# Designing a minibinder for a DUF6883 domain

Our target is a DUF6883 domain-containing protein from Alphaproteobacteria.

Target sequence: MATLPNGGRALVEPEKLTGYILNLAHRTGRNKARVFLAALGLSTANANVLGNALSMAAQDSEAILGRTDAFGAHYAVEFVLENEGKRALVRSLWTIRTGEDFPRLVSAFVKDRSDG

Starting minibinder: MSEERKRVIKEFEEKLKGVKSKKDLVEVLKEIVKAHKEGIITSEDLYDLAGFYLRKSGSGFMSEDEIEWKIDALADIMKKPKELKLLEEDVNQ

Predicted structure:
Amino acid sequence: MATLPNGGRALVEPEKLTGYILNLAHRTGRNKARVFLAALGLSTANANVLGNALSMAAQDSEAILGRTDAFGAHYAVEFVLENEGKRALVRSLWTIRTGEDFPRLVSAFVKDRSDG
Amino acid sequence: MSEERKRVIKEFEEKLKGVKSKKDLVEVLKEIVKAHKEGIITSEDLYDLAGFYLRKSGSGFMSEDEIEWKIDALADIMKKPKELKLLEEDVNQ
Repeated sequence: MATLPNGGRALVEPEKLTGYILNLAHRTGRNKARVFLAALGLSTANANVLGNALSMAAQDSEAILGRTDAFGAHYAVEFVLENEGKRALVRSLWTIRTGEDFPRLVSAFVKDRSDG
Repeated sequence: MSEERKRVIKEFEEKLKGVKSKKDLVEVLKEIVKAHKEGIITSEDLYDLAGFYLRKSGSGFMSEDEIEWKIDALADIMKKPKELKLLEEDVNQ
């Protein structure tokens, strides 16, 4: 199992969580935020719960290299998050930027499920 | 300032809708970077404009992963004049 390179030094910026991922007022991100609230009870009020889970996943979960380009190496990490008795699969996206040696959180969202 | 910022952002969004080539994109990005350097728009606005463009241009055939990675990369480029120069050179090859 390959984890994120230097995942123990992964950067999860609080502003990424409160300003984008969990921000119900964000023009392009609000649908992701709505799903986090509905599926896991996560909002800006408890953003630290998501931040802690992302930091742990960056260290402990399998990372899949998606692509490498001039701007960096780009990874996806999926993990199950449980909060307030609710469980969901979260897909988190990370980049190790060219010139840096640690992953930065880019985005995260609850995985959409096929009806079945 | 808030009203000027909103107007300028709307103008950039209209310009981004009209982009037909990488060269067009670089020219609009230069204008966005200038407005940011002048304090007219914020660093968060750079991210939002990148998202506006990439979700409009790529939503039909790029995965959500690719869109998000590219938004982050484009917003970072706009903060770094050296990186914008590299993109400009690539267009001119």

Every structure and binding effect we look at is computed, and none has been measured.

## Round 1: E68P + I77M + E83K

We begin on the binder's helix 4, where E68 forms a salt bridge with target K32, hydrogen-bonds to target Y20 and S107, and rests against target L93. Binder I77 leans on target F71, which E83, in helix 5, only grazes.

This variant is a far poorer predicted binder than the start, and it cannot be placed reliably on the target. Proline is a natural suspect, since it removes the carboxylate and tends to break helices, but we cannot separate it from the other changes.

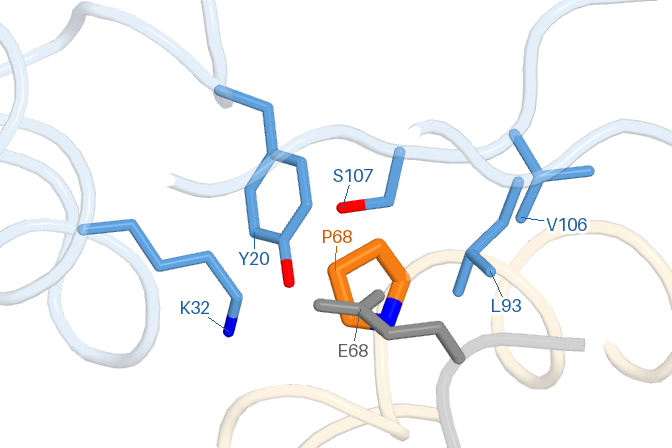
E68P is laid onto the earlier design's pose, with the old side chain in gray, the new one in orange, and target Y20, K32, L93 and S107 in blue. Dashes in these pictures mark polar contacts in a single prediction; only those that persist from model to model count as bonds in the text.

## Round 2: E68L

Now take binder E68 alone. Leucine suits a helix and offers a hydrocarbon surface where glutamate meets target Y20, K32, L93 and S107.

The result is a much poorer predicted binder, with no dependable docking. Leucine can neither pair with the lysine nor accept hydrogen bonds from the hydroxyls, which suggests that those polar interactions matter.

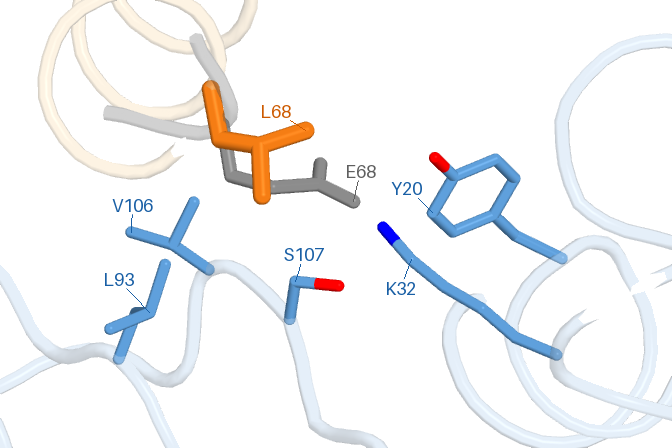
E68L is shown among target Y20, K32, L93, V106 and S107.

## Round 3: Y47F + E68V + E83D

Binder Y47, lying against target Y20 from helix 3, loses its hydroxyl. Valine replaces E68, the partner of target Y20, K32 and S107, and E83 is shortened at the fringe of target F71.

Together they make a far poorer predicted binder, whose position on the target is uncertain. Valine is nonpolar and a weak helix former, so it could be responsible, though it is not tested alone.

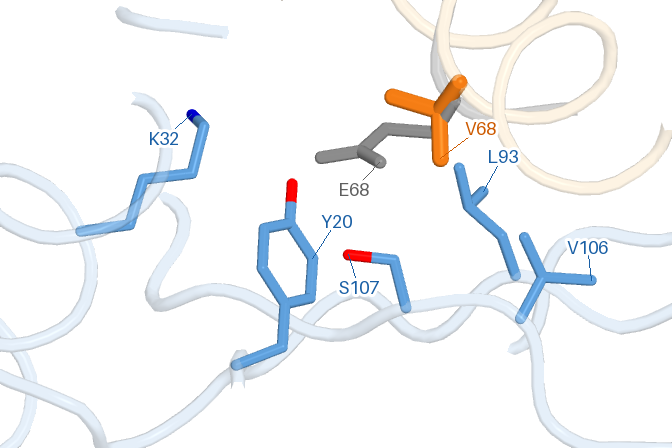
E68V appears beside target Y20, K32, L93 and S107.

## Round 4: D72N

One turn along helix 4, binder D72 forms salt bridges with target K16 and R97 and touches target V106. Asparagine keeps its shape and removes its charge.

We get a much poorer predicted binder. N72 still touches V106 and hydrogen-bonds to K16, but the R97 pairing is gone and the binder shifts. Its D48 moves a hydrogen bond from target H26 to T28, its E13 lets go of target R27, and its R55 lets go of target Y20. The charge at 72 probably helps hold the whole interface in register.

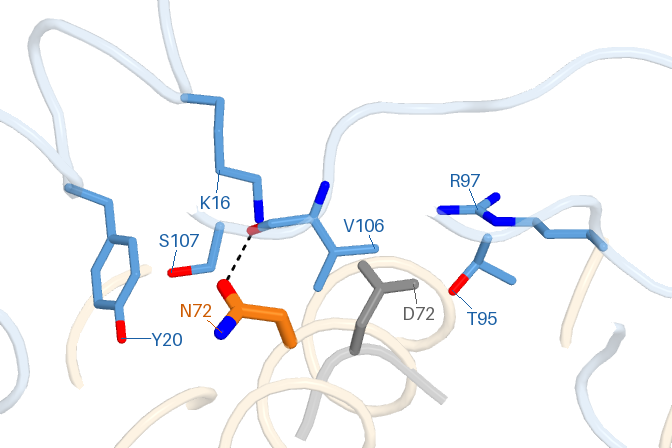
D72N is seen with target K16, R97 and V106.

## Round 5: D48Q + R55F + D65S

Here we neutralize charges on helices 3 and 4. Binder D48 hydrogen-bonds to target H26. Binder R55 hydrogen-bonds to target Y20 and touches T28, close to the target's positive K32. Binder D65 pairs with target R91 and contacts L93.

A far poorer predicted binder emerges, lacking a trustworthy bound arrangement. Any relief of repulsion near K32 seems to be outweighed by the polar contacts given up.

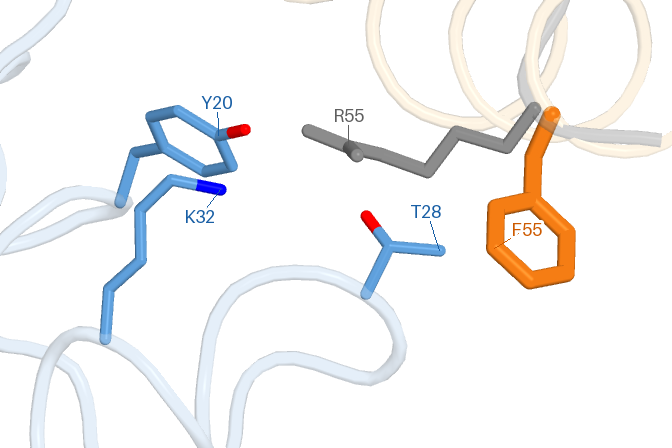
R55F is overlaid on the earlier pose near target Y20, T28 and K32.

## Round 6: R55I + K70W + A73K

Isoleucine replaces binder R55, the partner of target Y20. Tryptophan replaces K70, which sits near the similarly charged target R67, and lysine replaces the small A73 against target F71.

This, too, is a far poorer predicted binder, and we have no reliable contacts to inspect. Losing the arginine's hydrogen bond might explain it, as might crowding along helix 4.

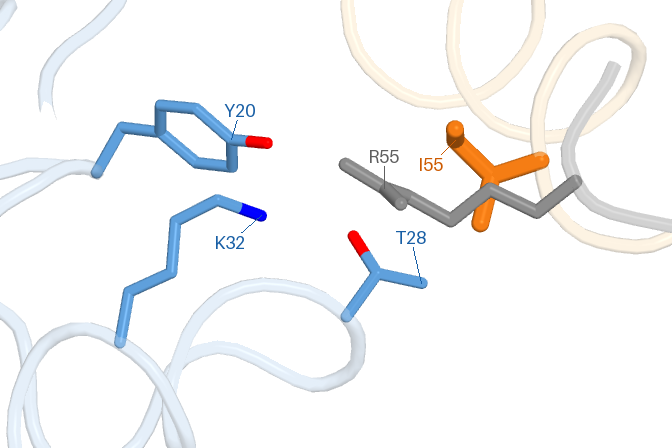
R55I is superimposed on the earlier pose beside target Y20, T28 and K32.

## Round 7: E68I

Let's return to binder E68 and its network with target Y20, K32 and S107, this time substituting the branched, hydrophobic isoleucine.

The variant is a poorer predicted binder than the running best. Of the old contacts, I68 retains only target L93. Binder Y47 and R55 also lose their interactions with target Y20, while D48 turns toward target R27 and T28. Hydrophobic contact apparently cannot replace the polar network. The contacts do not tell us why isoleucine costs less than leucine.

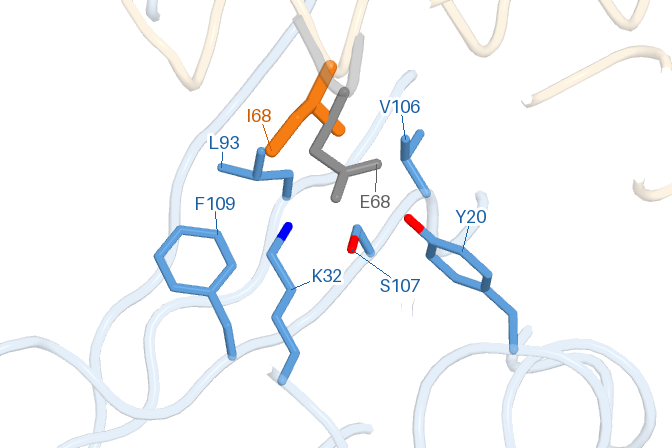
E68I is drawn with target Y20, K32, L93, S107 and F109.

## Round 8: R55A + E66Q + K70M

Binder R55, which reaches target Y20 and T28, is trimmed to alanine. Near target R67, the binder gives up both the attractive charge of E66 and the repulsive charge of K70.

What comes out is a much poorer predicted binder with no settled placement. Loss of R55 is a thread shared with rounds 5 and 6, but always in company. The starting design remains the running best.

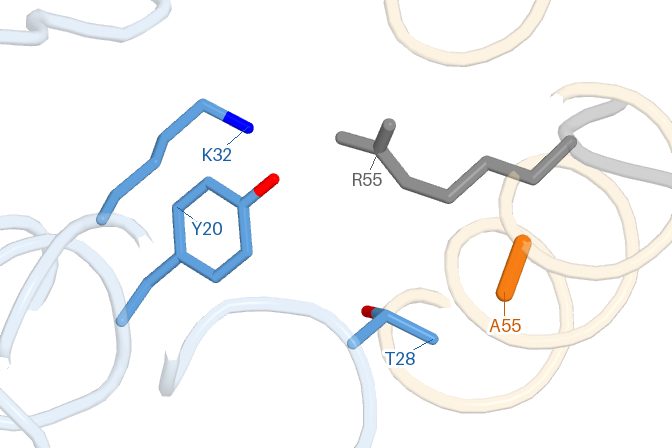
R55A is laid onto the earlier pose next to target Y20, T28 and K32.

## Round 9: D76Q

Toward the end of helix 4, binder D76 lies against target R97 and forms a salt bridge with it. Glutamine is neutral and one carbon longer.

This design is a better predicted binder and becomes the running best. Q76 stays against R97 and hydrogen-bonds to it, and binder K80 no longer brings its positive charge near that arginine. The gain comes even though binder Y47 leaves target Y20 and binder D72 loses its salt bridge to target K16. Perhaps, with D72 still pairing with R97, reach and fit matter more at 76 than another negative charge.

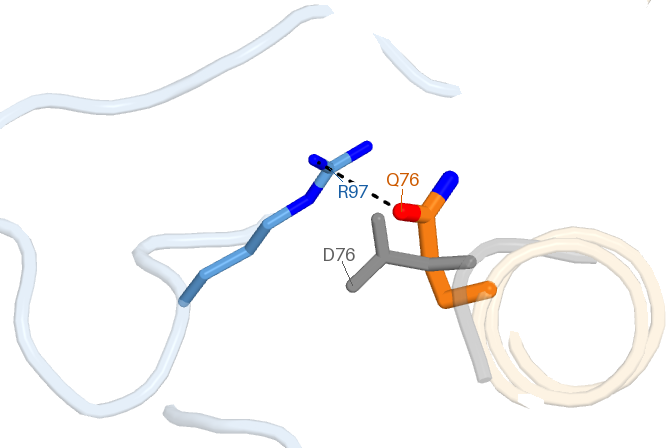
D76Q is shown against target R97.

## Round 10: E68D

Carrying Q76 forward, we shorten binder E68 by one carbon, keeping the acidic group that meets target Y20, K32 and S107.

That is enough to give a far poorer predicted binder, one that cannot be docked with confidence. Charge alone seems insufficient here. The carboxylate probably needs glutamate's length to reach its partners.

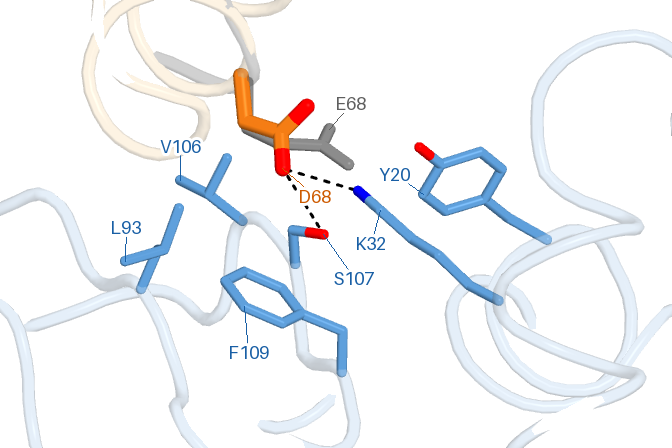
E68D is pictured with target Y20, K32, L93 and S107.

## Round 11: E64R

Binder E64 also forms a salt bridge with target K32, and it rests on target F109. Arginine reverses its charge.

The reversal yields a poorer predicted binder. R64 keeps F109 but loses K32. On helix 3, binder E44 and Y47 find new hydrogen bonds, while D48 loses its bond to target H26 and R55 parts from target Y20 and T28. A likely reading is that the lysine favors an acidic neighbor, and the rearrangement does not make up the loss.

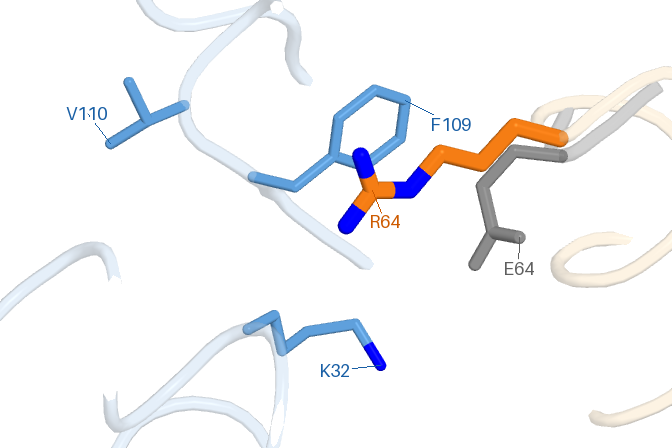
E64R appears with target K32, F109 and V110.

## Round 12: R55N + E64L + E68I

Both binder glutamates that pair with target K32 become hydrophobic, and binder R55, hydrogen-bonded to target Y20, becomes the shorter asparagine.

Against the running best, this is a far poorer predicted binder, and its bound position is unresolved. Leaving K32 without either acid is a plausible cause, in keeping with rounds 7 and 11, though R55N may contribute.

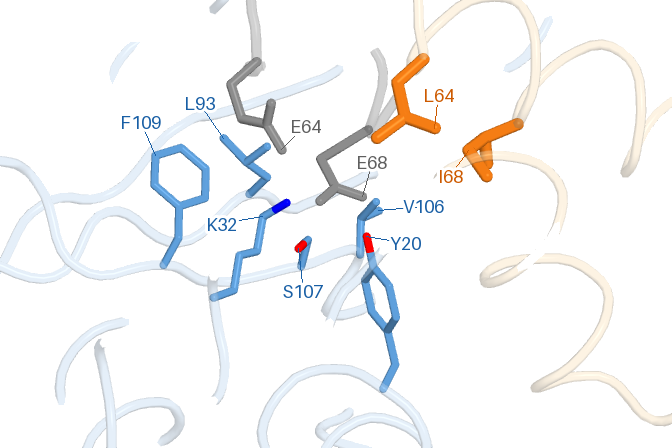
E68I and E64L are overlaid on the earlier pose with target Y20, K32, L93, S107 and F109.

## Round 13: F52Y + E68Q + I77L

Binder F52, which skims target R27 and T28, gains a hydroxyl. E68 becomes an amide of the same length beside target Y20, K32 and S107, and I77 becomes leucine against target F71.

The combination is a much poorer predicted binder. Q68 preserves the hydrogen bonds to Y20 and S107 but lacks the salt bridge. L77 still meets F71, Y52 has no consistent contact, and binder R55 loses target Y20 and T28. Set beside round 10, this hints that position 68 needs charge as well as length, although the other changes cloud the inference.

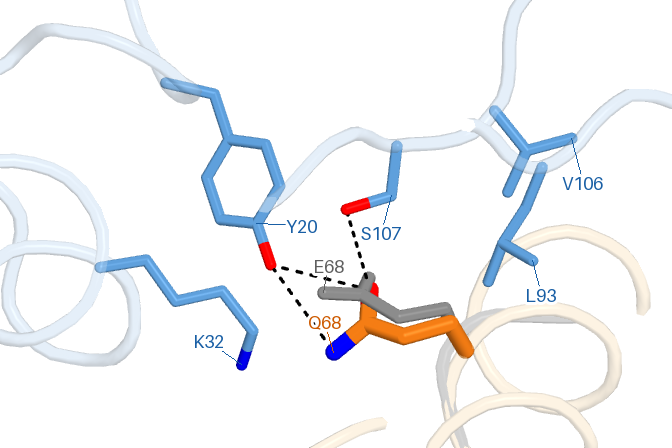
E68Q is seen among target Y20, K32, L93 and S107.

## Round 14: D65V + A73L + E83V

All of these add hydrophobic surface to the binder. D65 pairs with target R91 beside L93, A73 touches target F71, and E83 has no lasting contact in the running best.

We obtain a far poorer predicted binder with no convincing fit to the target. The missing R91 salt bridge could be the reason, but so could leucine's bulk at 73.

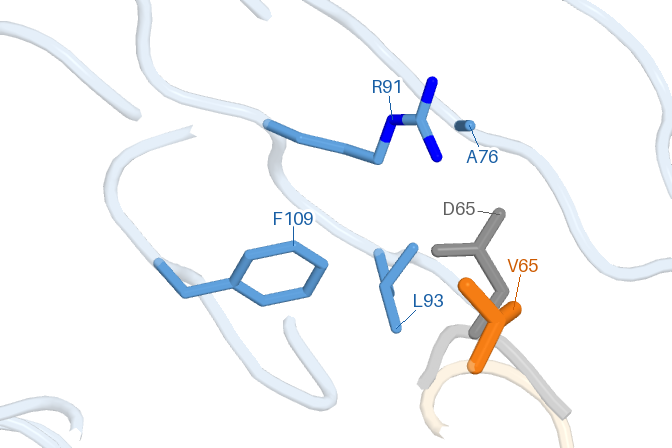
D65V is drawn beside target A76, R91, L93 and F109.

## Round 15: E13S + A73N + E83F

On helix 1, binder E13 forms a salt bridge with target R27 and now becomes serine. Binder A73, against target F71, gains an amide, and the unengaged E83 becomes aromatic.

Here we have a better predicted binder, and all three changes join Q76 in the running best. N73 keeps F71 and adds a hydrogen bond to target D69, while F83 only brushes F71. S13 hydrogen-bonds to R27, and binder D48 leaves target H26 to form a salt bridge with that arginine. The new bond to D69 and the reorganization around R27 may both help, but we cannot credit any single change.

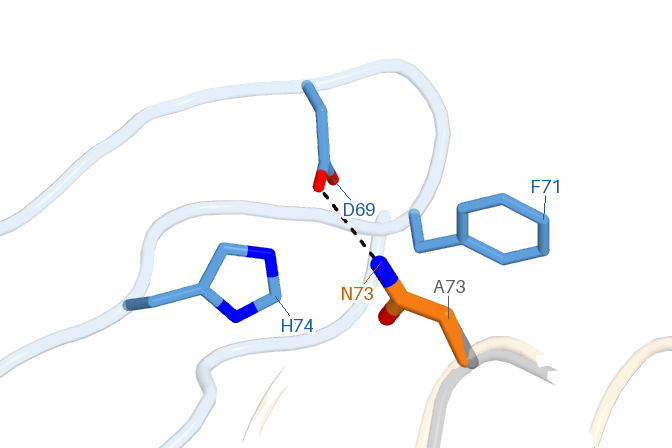
A73N is shown with target D69, F71 and H74.

## Round 16: R55S + D65N + D72S

Small, neutral polar residues now replace binder R55, D65 and D72, the respective partners of target Y20, R91 and R97.

This leaves a far poorer predicted binder whose contacts cannot be read with confidence. Round 4 makes the lost charge at 72 a reasonable suspect, and the other losses may compound it.

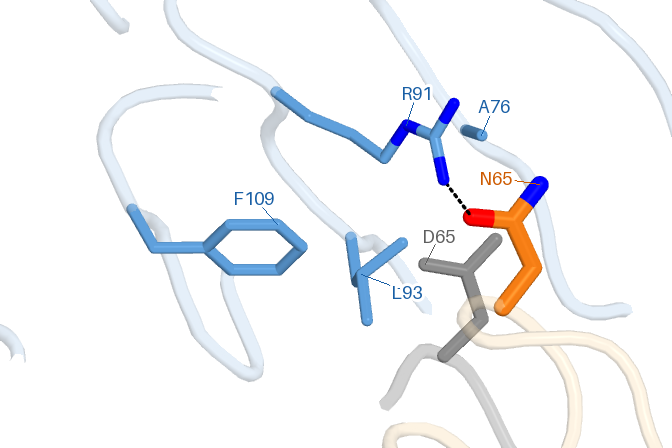
D65N appears near target A76, R91, L93 and F109.

## Round 17: E44N + E68P + N73R

Binder E44, in faint contact with target E15 and G19, becomes asparagine. Proline replaces E68 at target Y20, K32 and S107, and arginine replaces N73 at target D69 and F71.

Once more the variant is a much poorer predicted binder, without a well-defined complex. Arginine could in principle pair with D69, but any such benefit is probably overwhelmed by losing E68 and putting proline into helix 4.

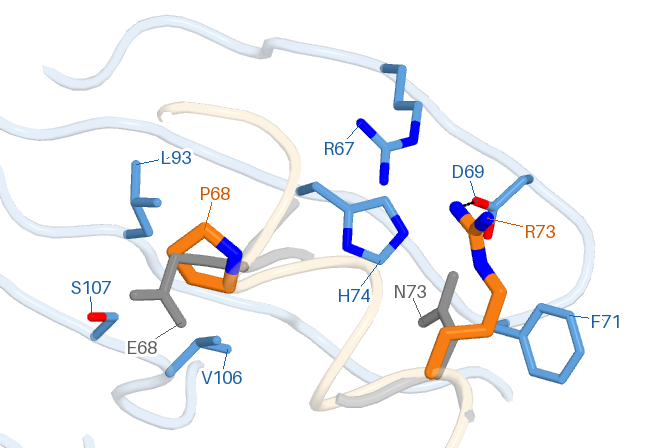
E68P and N73R are pictured with target D69, F71, H74, L93 and S107.

## Round 18: E64K + E68F + Q76Y

Binder E64 and E68, the acids paired with target K32, become lysine and phenylalanine. Binder Q76, which hydrogen-bonds to target R97 and touches F71, becomes tyrosine.

The outcome is a far poorer predicted binder with no reliable placement, so the running best stands. Charge reversal beside K32 and loss of the polar network at 68 are likely causes, while the tyrosine's effect is unknown.

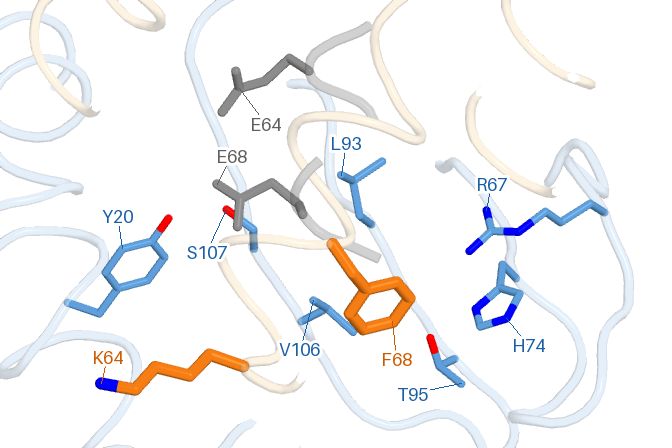
E68F and E64K are shown with target Y20, R67, H74, L93 and S107.

## What this target wants from a binder

The best design overall carries E13S + A73N + D76Q + E83F. It is a far better predicted binder than the start, and its interface is modelled with confidence.

Final sequence: MSEERKRVIKEFSEKLKGVKSKKDLVEVLKEIVKAHKEGIITSEDLYDLAGFYLRKSGSGFMSEDEIEWKIDNLAQIMKKPKFLKLLEEDVNQ

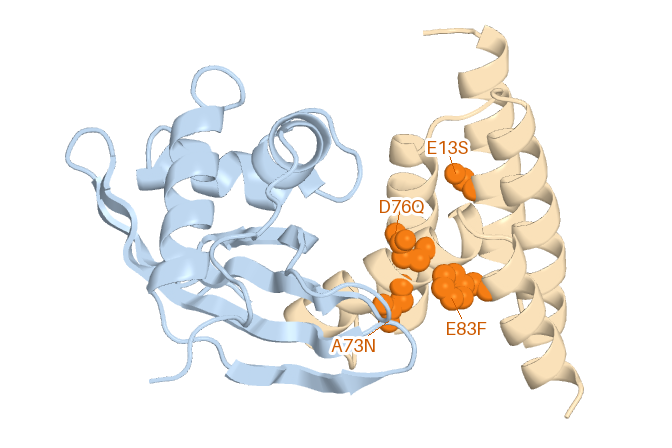
The whole final complex has the target in pale blue and the binder in pale orange, with side chains that differ from the start as orange spheres.

So what do we take away? The predictions favor an interface carried by helix 4, with acids placed to meet the target's basic residues. The clearest case is glutamate at binder position 68, reaching target Y20, K32 and S107. Single changes also support aspartate at 72 for target R97 and glutamate at 64 for target K32. Binder D65, at target R91, and R55, at target Y20, look worth keeping, though they are only ever changed in combinations. Binder W69 lies against target H74, Y75, L93 and V106 and hydrogen-bonds to the backbone of target W94. It looks like an aromatic anchor, but no round tests it.

Farther along that helix, the predictions favor neutral amides: glutamine at 76 against target R97 and, as part of a combination, asparagine at 73 beside target D69 and F71. In the best design, binder S13, D48 and F52 also gather around target R27.

The predictions disfavor a shorter or hydrophobic residue at 68, a neutral one at 72 and a positive one at 64. And as the contrast between 72 and 76 suggests, each salt bridge needs to be judged separately, even when it involves the same target arginine.